The target is head completion nuclease, or possibly one domain of it.

Target sequence: MAGRNTIKTKFECRNPAKYVGDPSNIICRSSWERFFASNLDNNPQVEKWASEEIAIKYVSPKDGEVHRYFVDFLVKFKSGKVVLVEVKPFGQTQPPQKPKKNSNKAVARYHEEYMTFAVNQAKWHAAREFCKRNGFTFEVVTENELRKLGMPI

Starting nanobody, numbered sequentially along the chain: QVQLVESGGGLVQPGGSLRLSCAASGSNFNNYIMGWYRQAPGKQRELVAHIILGRITNYADSVKGRFTISRDNAKNTVYLQMNSLKPEDTAVYYCNERRVWRRGVPDDDDLPDESWGQGTQVTVSS

The predicted pose of the binder on its target:
Amino acid sequence: MAGRNTIKTKFECRNPAKYVGDPSNIICRSSWERFFASNLDNNPQVEKWASEEIAIKYVSPKDGEVHRYFVDFLVKFKSGKVVLVEVKPFGQTQPPQKPKKNSNKAVARYHEEYMTFAVNQAKWHAAREFCKRNGFTFEVVTENELRKLGMPI
Amino acid sequence: QVQLVESGGGLVQPGGSLRLSCAASGSNFNNYIMGWYRQAPGKQRELVAHIILGRITNYADSVKGRFTISRDNAKNTVYLQMNSLKPEDTAVYYCNERRVWRRGVPDDDDLPDESWGQGTQVTVSS
Repeated sequence: MAGRNTIKTKFECRNPAKYVGDPSNIICRSSWERFFASNLDNNPQVEKWASEEIAIKYVSPKDGEVHRYFVDFLVKFKSGKVVLVEVKPFGQTQPPQKPKKNSNKAVARYHEEYMTFAVNQAKWHAAREFCKRNGFTFEVVTENELRKLGMPI
Repeated sequence: QVQLVESGGGLVQPGGSLRLSCAASGSNFNNYIMGWYRQAPGKQRELVAHIILGRITNYADSVKGRFTISRDNAKNTVYLQMNSLKPEDTAVYYCNERRVWRRGVPDDDDLPDESWGQGTQVTVSS
């Protein structure tokens, strides 16, 4: 579920034949996703792509229950390579730093941040296993990769 | 409740062709990764080809240019056309489907996440 920013933007692709799904109903949930989608649409080495069309089952460390999450993109390159892509800030791929202070607020914030990190790691572990079974590759794209693609950030 | 039935295997000479069929009851190919796998004696089961989301085809390097995966949605059937067969293609070929949970498609806990057929033997021998 989207966080506090629930504004969705419709993405209009220039090459609808490359899109897998309904190209008139592509929804981007952030400027990073919009930029990445534009890159896929325009990249001649991308044969086919999809946005939020595949969910992965994982076991959440929060409650021990099975959950589903939608991977941001599926990409088929002309080379034959198939990649599932999650777009995420680099900081969210790293464990949070332990607090230097022993206040109740600092400790509670650390535990909340660590649980979020643990949930993401469970999701991505499940995505890597799904990719392994299917001969796909799983990638997390951060601002580092987006800058290399030309995003001014 | 999903049943996968393979057919079309047999004995063929090197350089020959076979067409395998996999009939799947109740499947919407747009909601599955449908594939063919093979297992030779003493080897691990390996991917041969997929159709992903009913639209994207992908092949193992060892069969590219020789094999073609395709579908017939009206017959709910997936095919593997195998041309220029080699002795190394000798194996039991299995049809597989994996559910892909998609937006707007209800999760049905009674359906399995993955289904396999029973296999069909392909033997390439002179």

All structures and outcomes below were computed, and none has been confirmed by experiment.

The first round made the change Arg55Glu in the binder's CDR2, where the arginine rested on the target's Val20, close to the like charge of Lys48. The variant was a better predicted binder and became the running best. Glu55 kept the Val20 contact and formed a salt bridge with Lys48, so the gain probably came from turning repulsion into attraction.

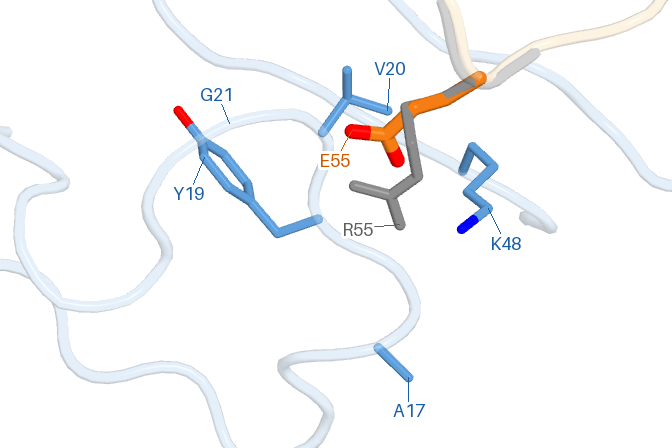
Arg55Glu beside the target's Val20 and Lys48, with the old side chain gray, the new one orange and target residues blue. These views use one predicted model apiece and draw its polar contacts as dashes; a bond that most other predictions lack is treated as absent in the text.

Round two tested Arg98Gln in CDR3. The arginine hydrogen-bonded to the target's Asn134 but lay near its positive Arg133. The modelled interaction was essentially unchanged, and the change was not kept. Glutamine preserved the hydrogen bond without the charge, suggesting that this repulsion cost little here.

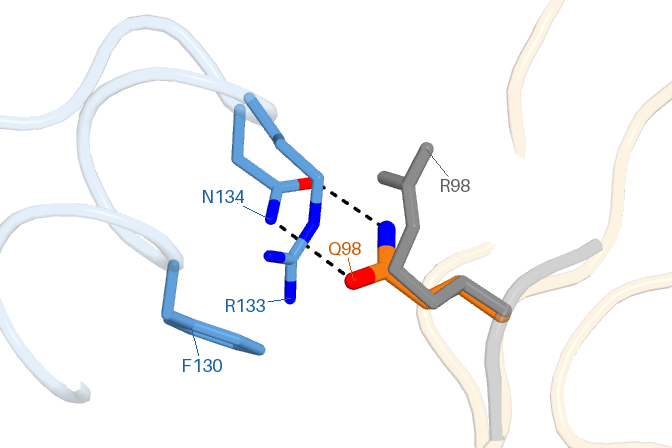
Arg98Gln with the target's Phe130, Arg133 and Asn134.

Round three combined Leu53Tyr, Ile56Ala, Trp101Phe and Asp107Gly. On the target, Leu53 had touched Val20 and Ile54, and Ile56 had touched Val20, Lys48 and Lys76. Trp101 lay against Lys57 and Arg68 and made a backbone hydrogen bond with Ala55, while Asp107 paired with Arg68. This was a far poorer predicted binder. It could not be placed reliably on the target, so no new contacts could be read and no single change blamed.

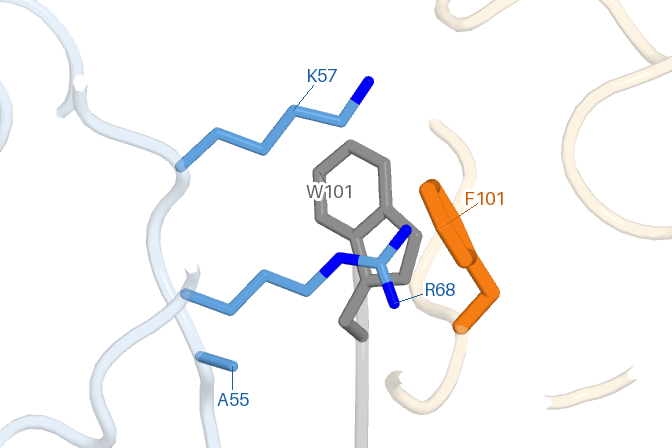
Trp101Phe, laid onto the earlier pose, near the target's Ala55, Lys57 and Arg68.

In round four, Ile33Asp replaced a CDR1 residue that packed against the target's Phe136, and Trp101Glu replaced the tryptophan beside Lys57 and Arg68. The modelled interaction got weaker. Glu101 formed salt bridges with both basic residues, but Asp33 found no stable partner, and the binder's Val100 left the target's Ile54. Lost nonpolar contact may have outweighed the new charge pairs.

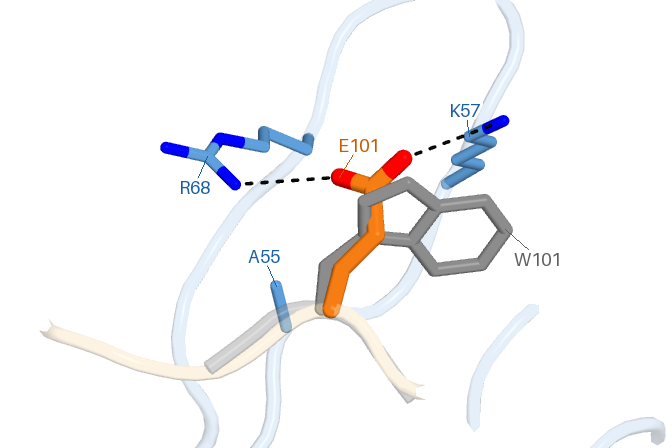
Trp101Glu with the target's Ala55, Lys57 and Arg68.

Round five brought together Glu55Pro, Ile56Val, Arg102His and Asp107Tyr. Glu55, Arg102 and Asp107 had formed salt bridges with the target's Lys48, Glu53 and Arg68 respectively, and Ile56 had lain across Val20, Lys48 and Lys76. The result was a much poorer predicted binder. Pro55 and Val56 stayed on Val20, His102 only grazed the target, and Tyr107 hydrogen-bonded to its Lys57. The salt bridges were gone, as was all contact with Lys48, a plausible source of the decline.

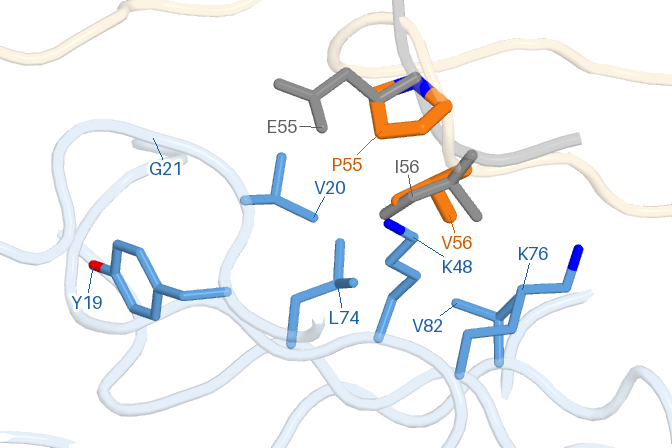
Ile56Val and Glu55Pro around the target's Val20, Lys48, Leu74 and Lys76.

Round six tried Arg98Tyr, again replacing the arginine next to the target's Arg133 and Asn134. Predicted binding held level, and arginine stayed. The ring settled against Phe130 and Arg133, and other binder residues made polar contacts with Arg133, but the hydrogen bond to Asn134 disappeared. Gains and losses may have cancelled.

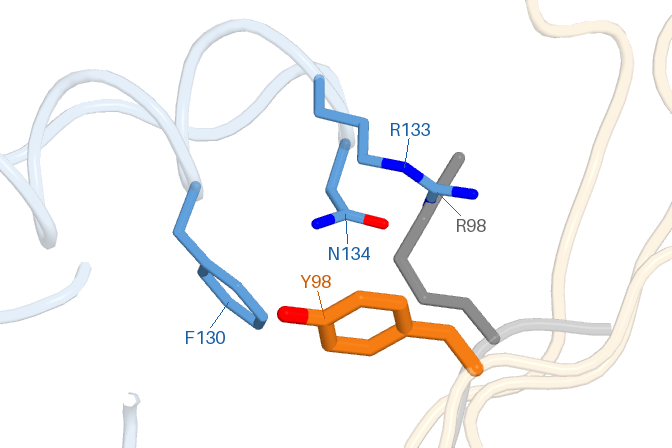
Arg98Tyr with the target's Phe130, Arg133 and Asn134.

Round seven paired Ile52Val, at a residue touching the target's Phe136, with Val100Lys, at one touching its Ile54. The modelled interaction weakened. Val52 still reached Phe136, whereas Lys100 traded Ile54 for a salt bridge with Glu53, and the hydrogen bonds to the target's Ala55 and from the binder's Arg98 were lost. The lysine was the likelier cause, as a long charged chain is a poor substitute for a compact hydrophobic one.

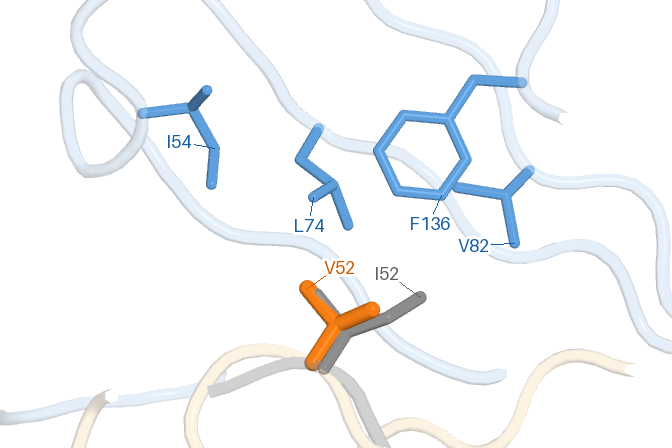
Ile52Val among the target's Ile54, Leu74, Val82 and Phe136.

Round eight comprised His50Phe, Ile56Trp, Arg102His and Asp107Gln. The old residues had met, in order, the target's Phe136, the patch around Val20 and Lys48, Glu53, and Arg68. The modelled interaction became much weaker. Phe50 kept Phe136 and Trp56 spread over a broader surface, but Trp56 left Lys48, the binder's Thr57 lost its backbone hydrogen bond to the target's Lys76, and both altered CDR3 residues gave up their salt bridges. The bulky tryptophan may have unseated CDR2, although it was not tested alone.

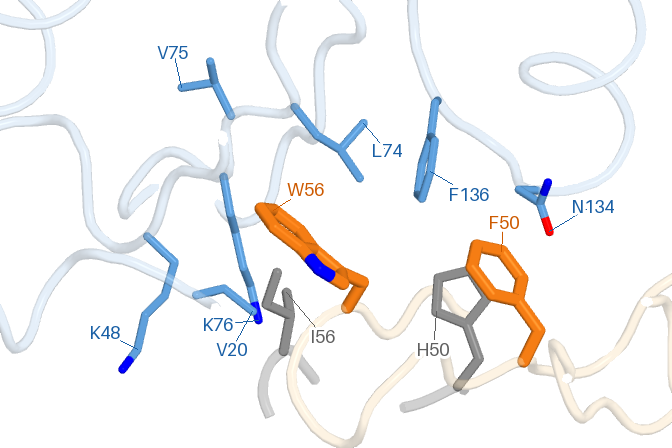
Ile56Trp and His50Phe with the target's Val20, Lys48, Lys76, Asn134 and Phe136.

Round nine joined Arg98Gln, beside the target's Arg133 and Asn134, with Asp107Pro, at the salt bridge to its Arg68. This gave a better predicted binder, and both changes entered the running best. Gln98 hydrogen-bonded to Arg133 as well as Asn134, while Pro107 merely brushed Arg68. The binder's Ile33 also reached the target's Phe130, and Ile56 reached Leu74. Since glutamine alone had made no difference, the benefit presumably required the proline, which may have constrained the loop.

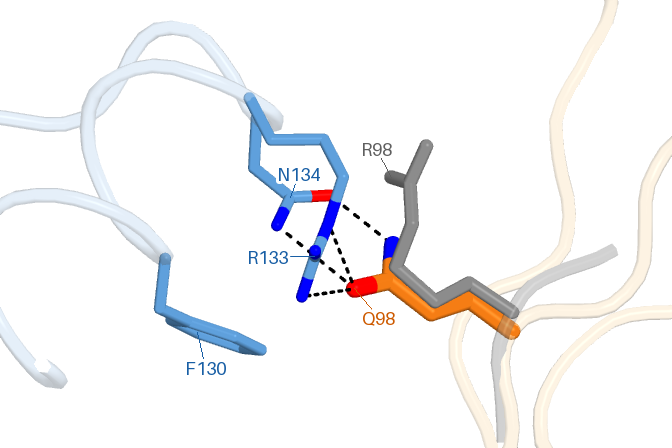
Arg98Gln with the target's Phe130, Arg133 and Asn134.

Round ten introduced Ile52Val, Thr57Leu, Trp101Met and Arg102Asn. Ile52 had touched the target's Phe136, Thr57 had bonded through its backbone to Lys76, Trp101 had engaged Ala55 and Arg68, and Arg102 had paired with Glu53. The modelled interaction got stronger, and all four were carried forward. Val52 and Leu57 preserved the old contacts, but Met101 only skimmed Glu53 and Phe70, and Asn102 had no lasting partner. Meanwhile, the binder's Tyr37 and His50 gained hydrogen bonds to the backbone of the target's Arg133 and Asn134. Releasing this stretch of CDR3 may have let the nanobody settle against that helix.

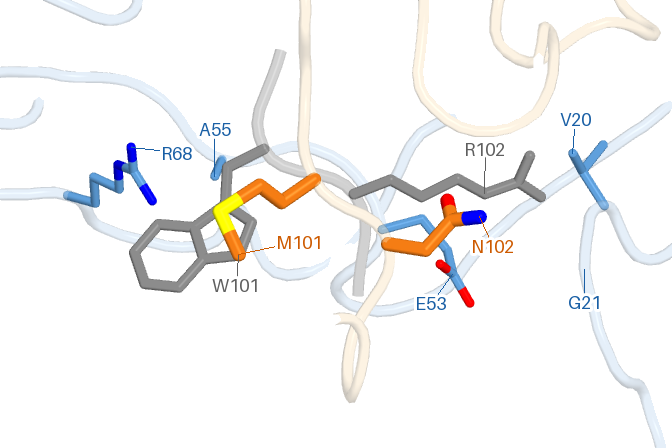
Trp101Met and Arg102Asn near the target's Glu53, Ala55 and Arg68.

In round eleven, Ile56Arg replaced the residue spanning the target's Val20, Lys48, Leu74 and Lys76, and Asn102Ser replaced an unengaged one. The pair made a far poorer predicted binder. Ser102 hydrogen-bonded to Glu53, but Arg56 lost the isoleucine's packing, making only a backbone hydrogen bond to Lys76. A positive charge probably suited this hydrophobic, lysine-flanked patch badly.

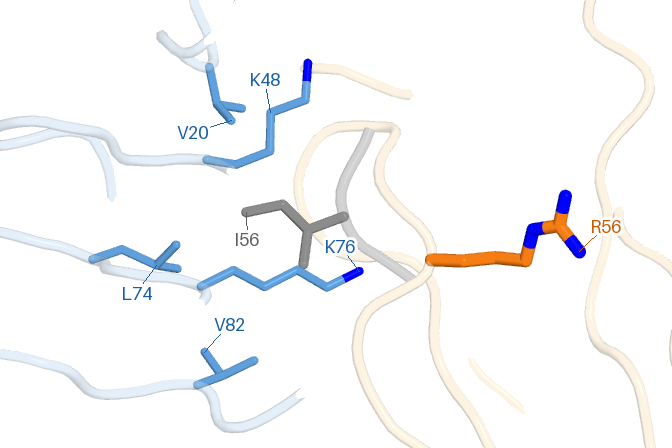
Ile56Arg with the target's Val20, Lys48, Leu74 and Lys76.

Round twelve tested Met34Ile at a CDR1 position with no stable target contact. Predicted binding was about the same, and methionine was retained. The isoleucine likewise stayed clear of the target.

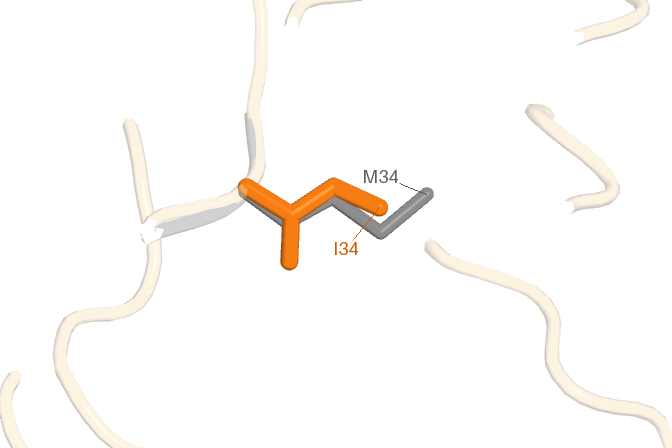
Met34Ile, with no target residue close enough to draw.

Round thirteen applied Leu57Thr, Gln98Arg, Met101Trp and Asn102Leu. Leu57 had bonded to the target's Lys76 and Gln98 to its Asn134, while Met101 and Asn102 had little or no contact. The modelled interaction was far weaker. Thr57 added a hydrogen bond to Lys76, Trp101 regained Ala55, Lys57 and Arg68, and Leu102 grazed the surface, while Arg98 again faced Arg133. Apart from that like-charge pairing, the contacts offered no explanation.

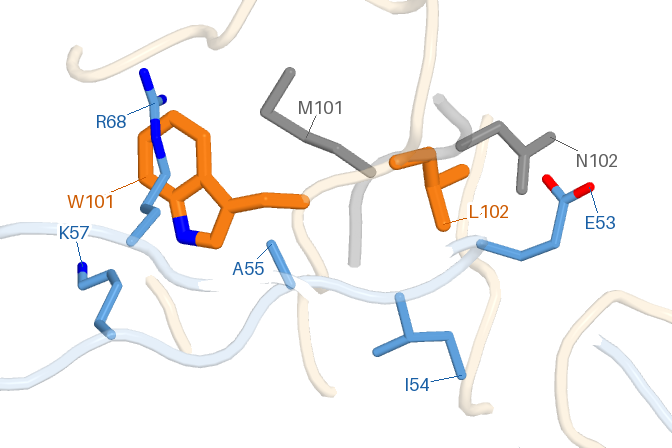
Met101Trp and Asn102Leu near the target's Glu53, Ala55, Lys57 and Arg68.

Round fourteen restored the starting CDR3 through Gln98Arg, Met101Trp, Asn102Arg and Pro107Asp. Of the outgoing residues, only Gln98 had a firm contact, with the target's Asn134. The variant was a much poorer predicted binder. Salt bridges to Glu53 and Arg68 returned, but the binder's Ile56 lost the target's Leu74 and Val100 lost Phe130. The original loop may have favored its own contacts at the expense of hydrophobic packing elsewhere.

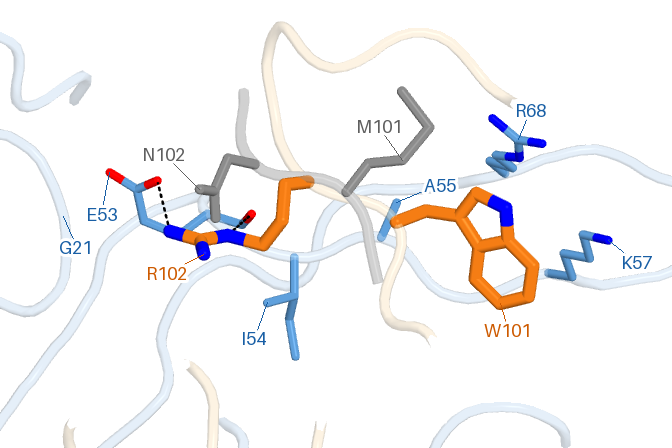
Met101Trp and Asn102Arg near the target's Glu53, Ala55, Lys57 and Arg68.

Round fifteen made Leu111Glu at a CDR3 residue that did not engage the target. The modelled interaction scarcely moved, and leucine remained. The added charge found no partner on the target.

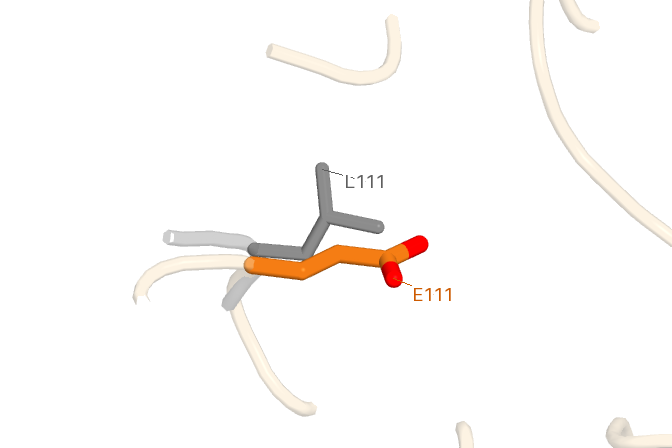
Leu111Glu, with no target residue within drawing range.

Round sixteen combined Val52Ile, Gln98Arg, Arg99Lys and Pro107Asp. Val52 had touched the target's Phe136, Gln98 had bonded to Asn134, Arg99 had sat near the like-charged Arg68, and Pro107 had been free. The modelled interaction grew much weaker. Ile52 added contact with Val82, but Lys99 had no partner, Asp107 hardly reached Arg68, and the binder's His50 lost its bond to the Asn134 backbone. Arg98 was common to this round and rounds thirteen and fourteen, so its charge near Arg133 may have mattered more in the revised binder than in round two.

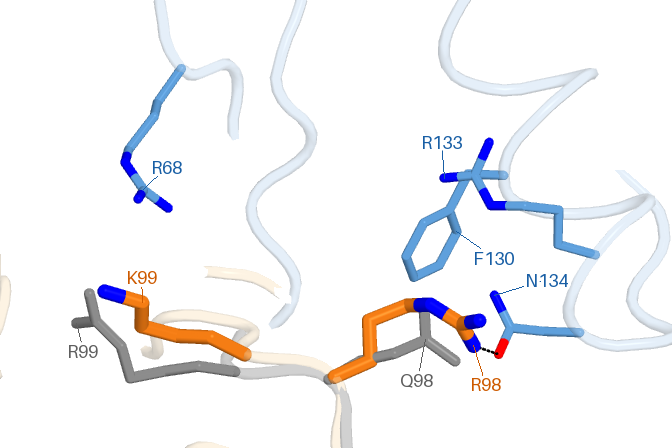
Gln98Arg and Arg99Lys with the target's Arg68, Phe130, Arg133 and Asn134.

Round seventeen tested Asp108Asn, at a CDR3 position lacking a steady target contact. It was neither a better nor a poorer predicted binder and was not adopted. Asparagine was equally unengaged, suggesting that this charge contributed little.

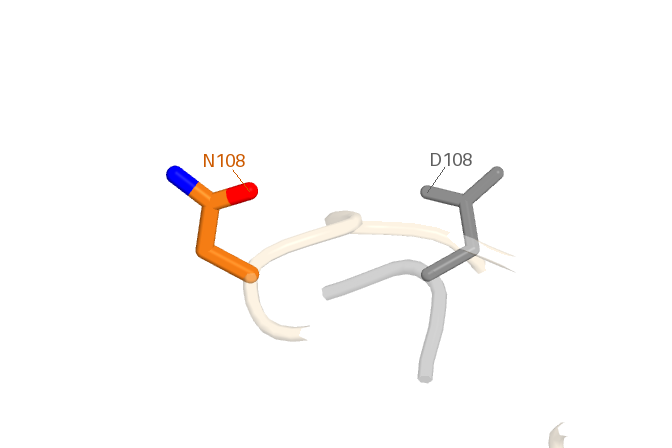
Asp108Asn, with the old binder laid onto the new pose and no target residue near enough to draw.

Round eighteen coupled Ile56Leu, on the target's Val20, Lys48, Leu74 and Lys76, with Asn102Lys, at an unengaged position. This was a poorer predicted binder. Leu56 kept that packing except for Lys48, Lys102 only brushed Glu53 and Phe70, and the binder's Ile33 slipped off Phe136. Isoleucine's particular branching may have mattered, though the lysine could have shared responsibility.

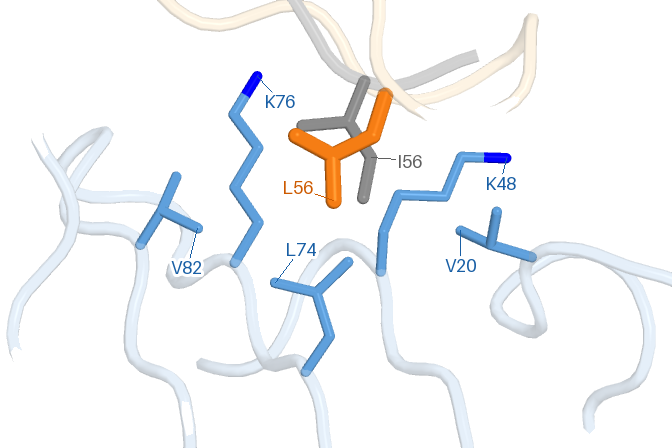
Ile56Leu with the target's Val20, Lys48, Leu74 and Lys76.

The design from round ten was therefore the best overall, a far better predicted binder than the start, with a confidently modelled interface. It carried Ile52Val, Arg55Glu, Thr57Leu, Arg98Gln, Trp101Met, Arg102Asn and Asp107Pro.

Final sequence: QVQLVESGGGLVQPGGSLRLSCAASGSNFNNYIMGWYRQAPGKQRELVAHIVLGEILNYADSVKGRFTISRDNAKNTVYLQMNSLKPEDTAVYYCNEQRVMNRGVPPDDDLPDESWGQGTQVTVSS

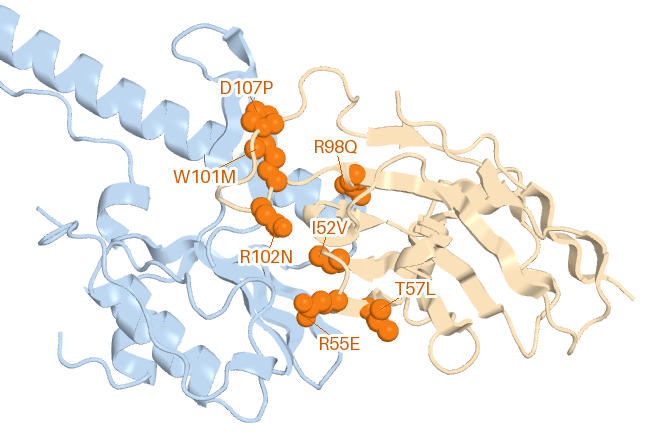
The final complex, with the target pale blue, the binder pale orange and the changed side chains as orange spheres.

For this target, the predictions favored an acidic residue at binder position 55, facing the target's Lys48, and isoleucine at 56, across Val20, Lys48, Leu74 and Lys76. Every variant that replaced Ile56 fared worse, though always alongside other changes. The favored design placed aliphatic side chains at 33, 52, 53 and 100 against the target's Phe130, Phe136, Val20 and Ile54. Tyr37, His50, Asn58 and a neutral Gln98 supplied hydrogen bonds around the target's Arg133 and Asn134, and Asp113 paired with its Lys57.

The predictions disfavored variants that put charges at hydrophobic binder positions 33, 56 or 100, or returned arginine to 98 in the revised loop. They preferred Met101, Asn102 and Pro107, as a set with Gln98, to the original residues despite the salt bridges given up, and were indifferent to the changes tried at 34, 108 and 111.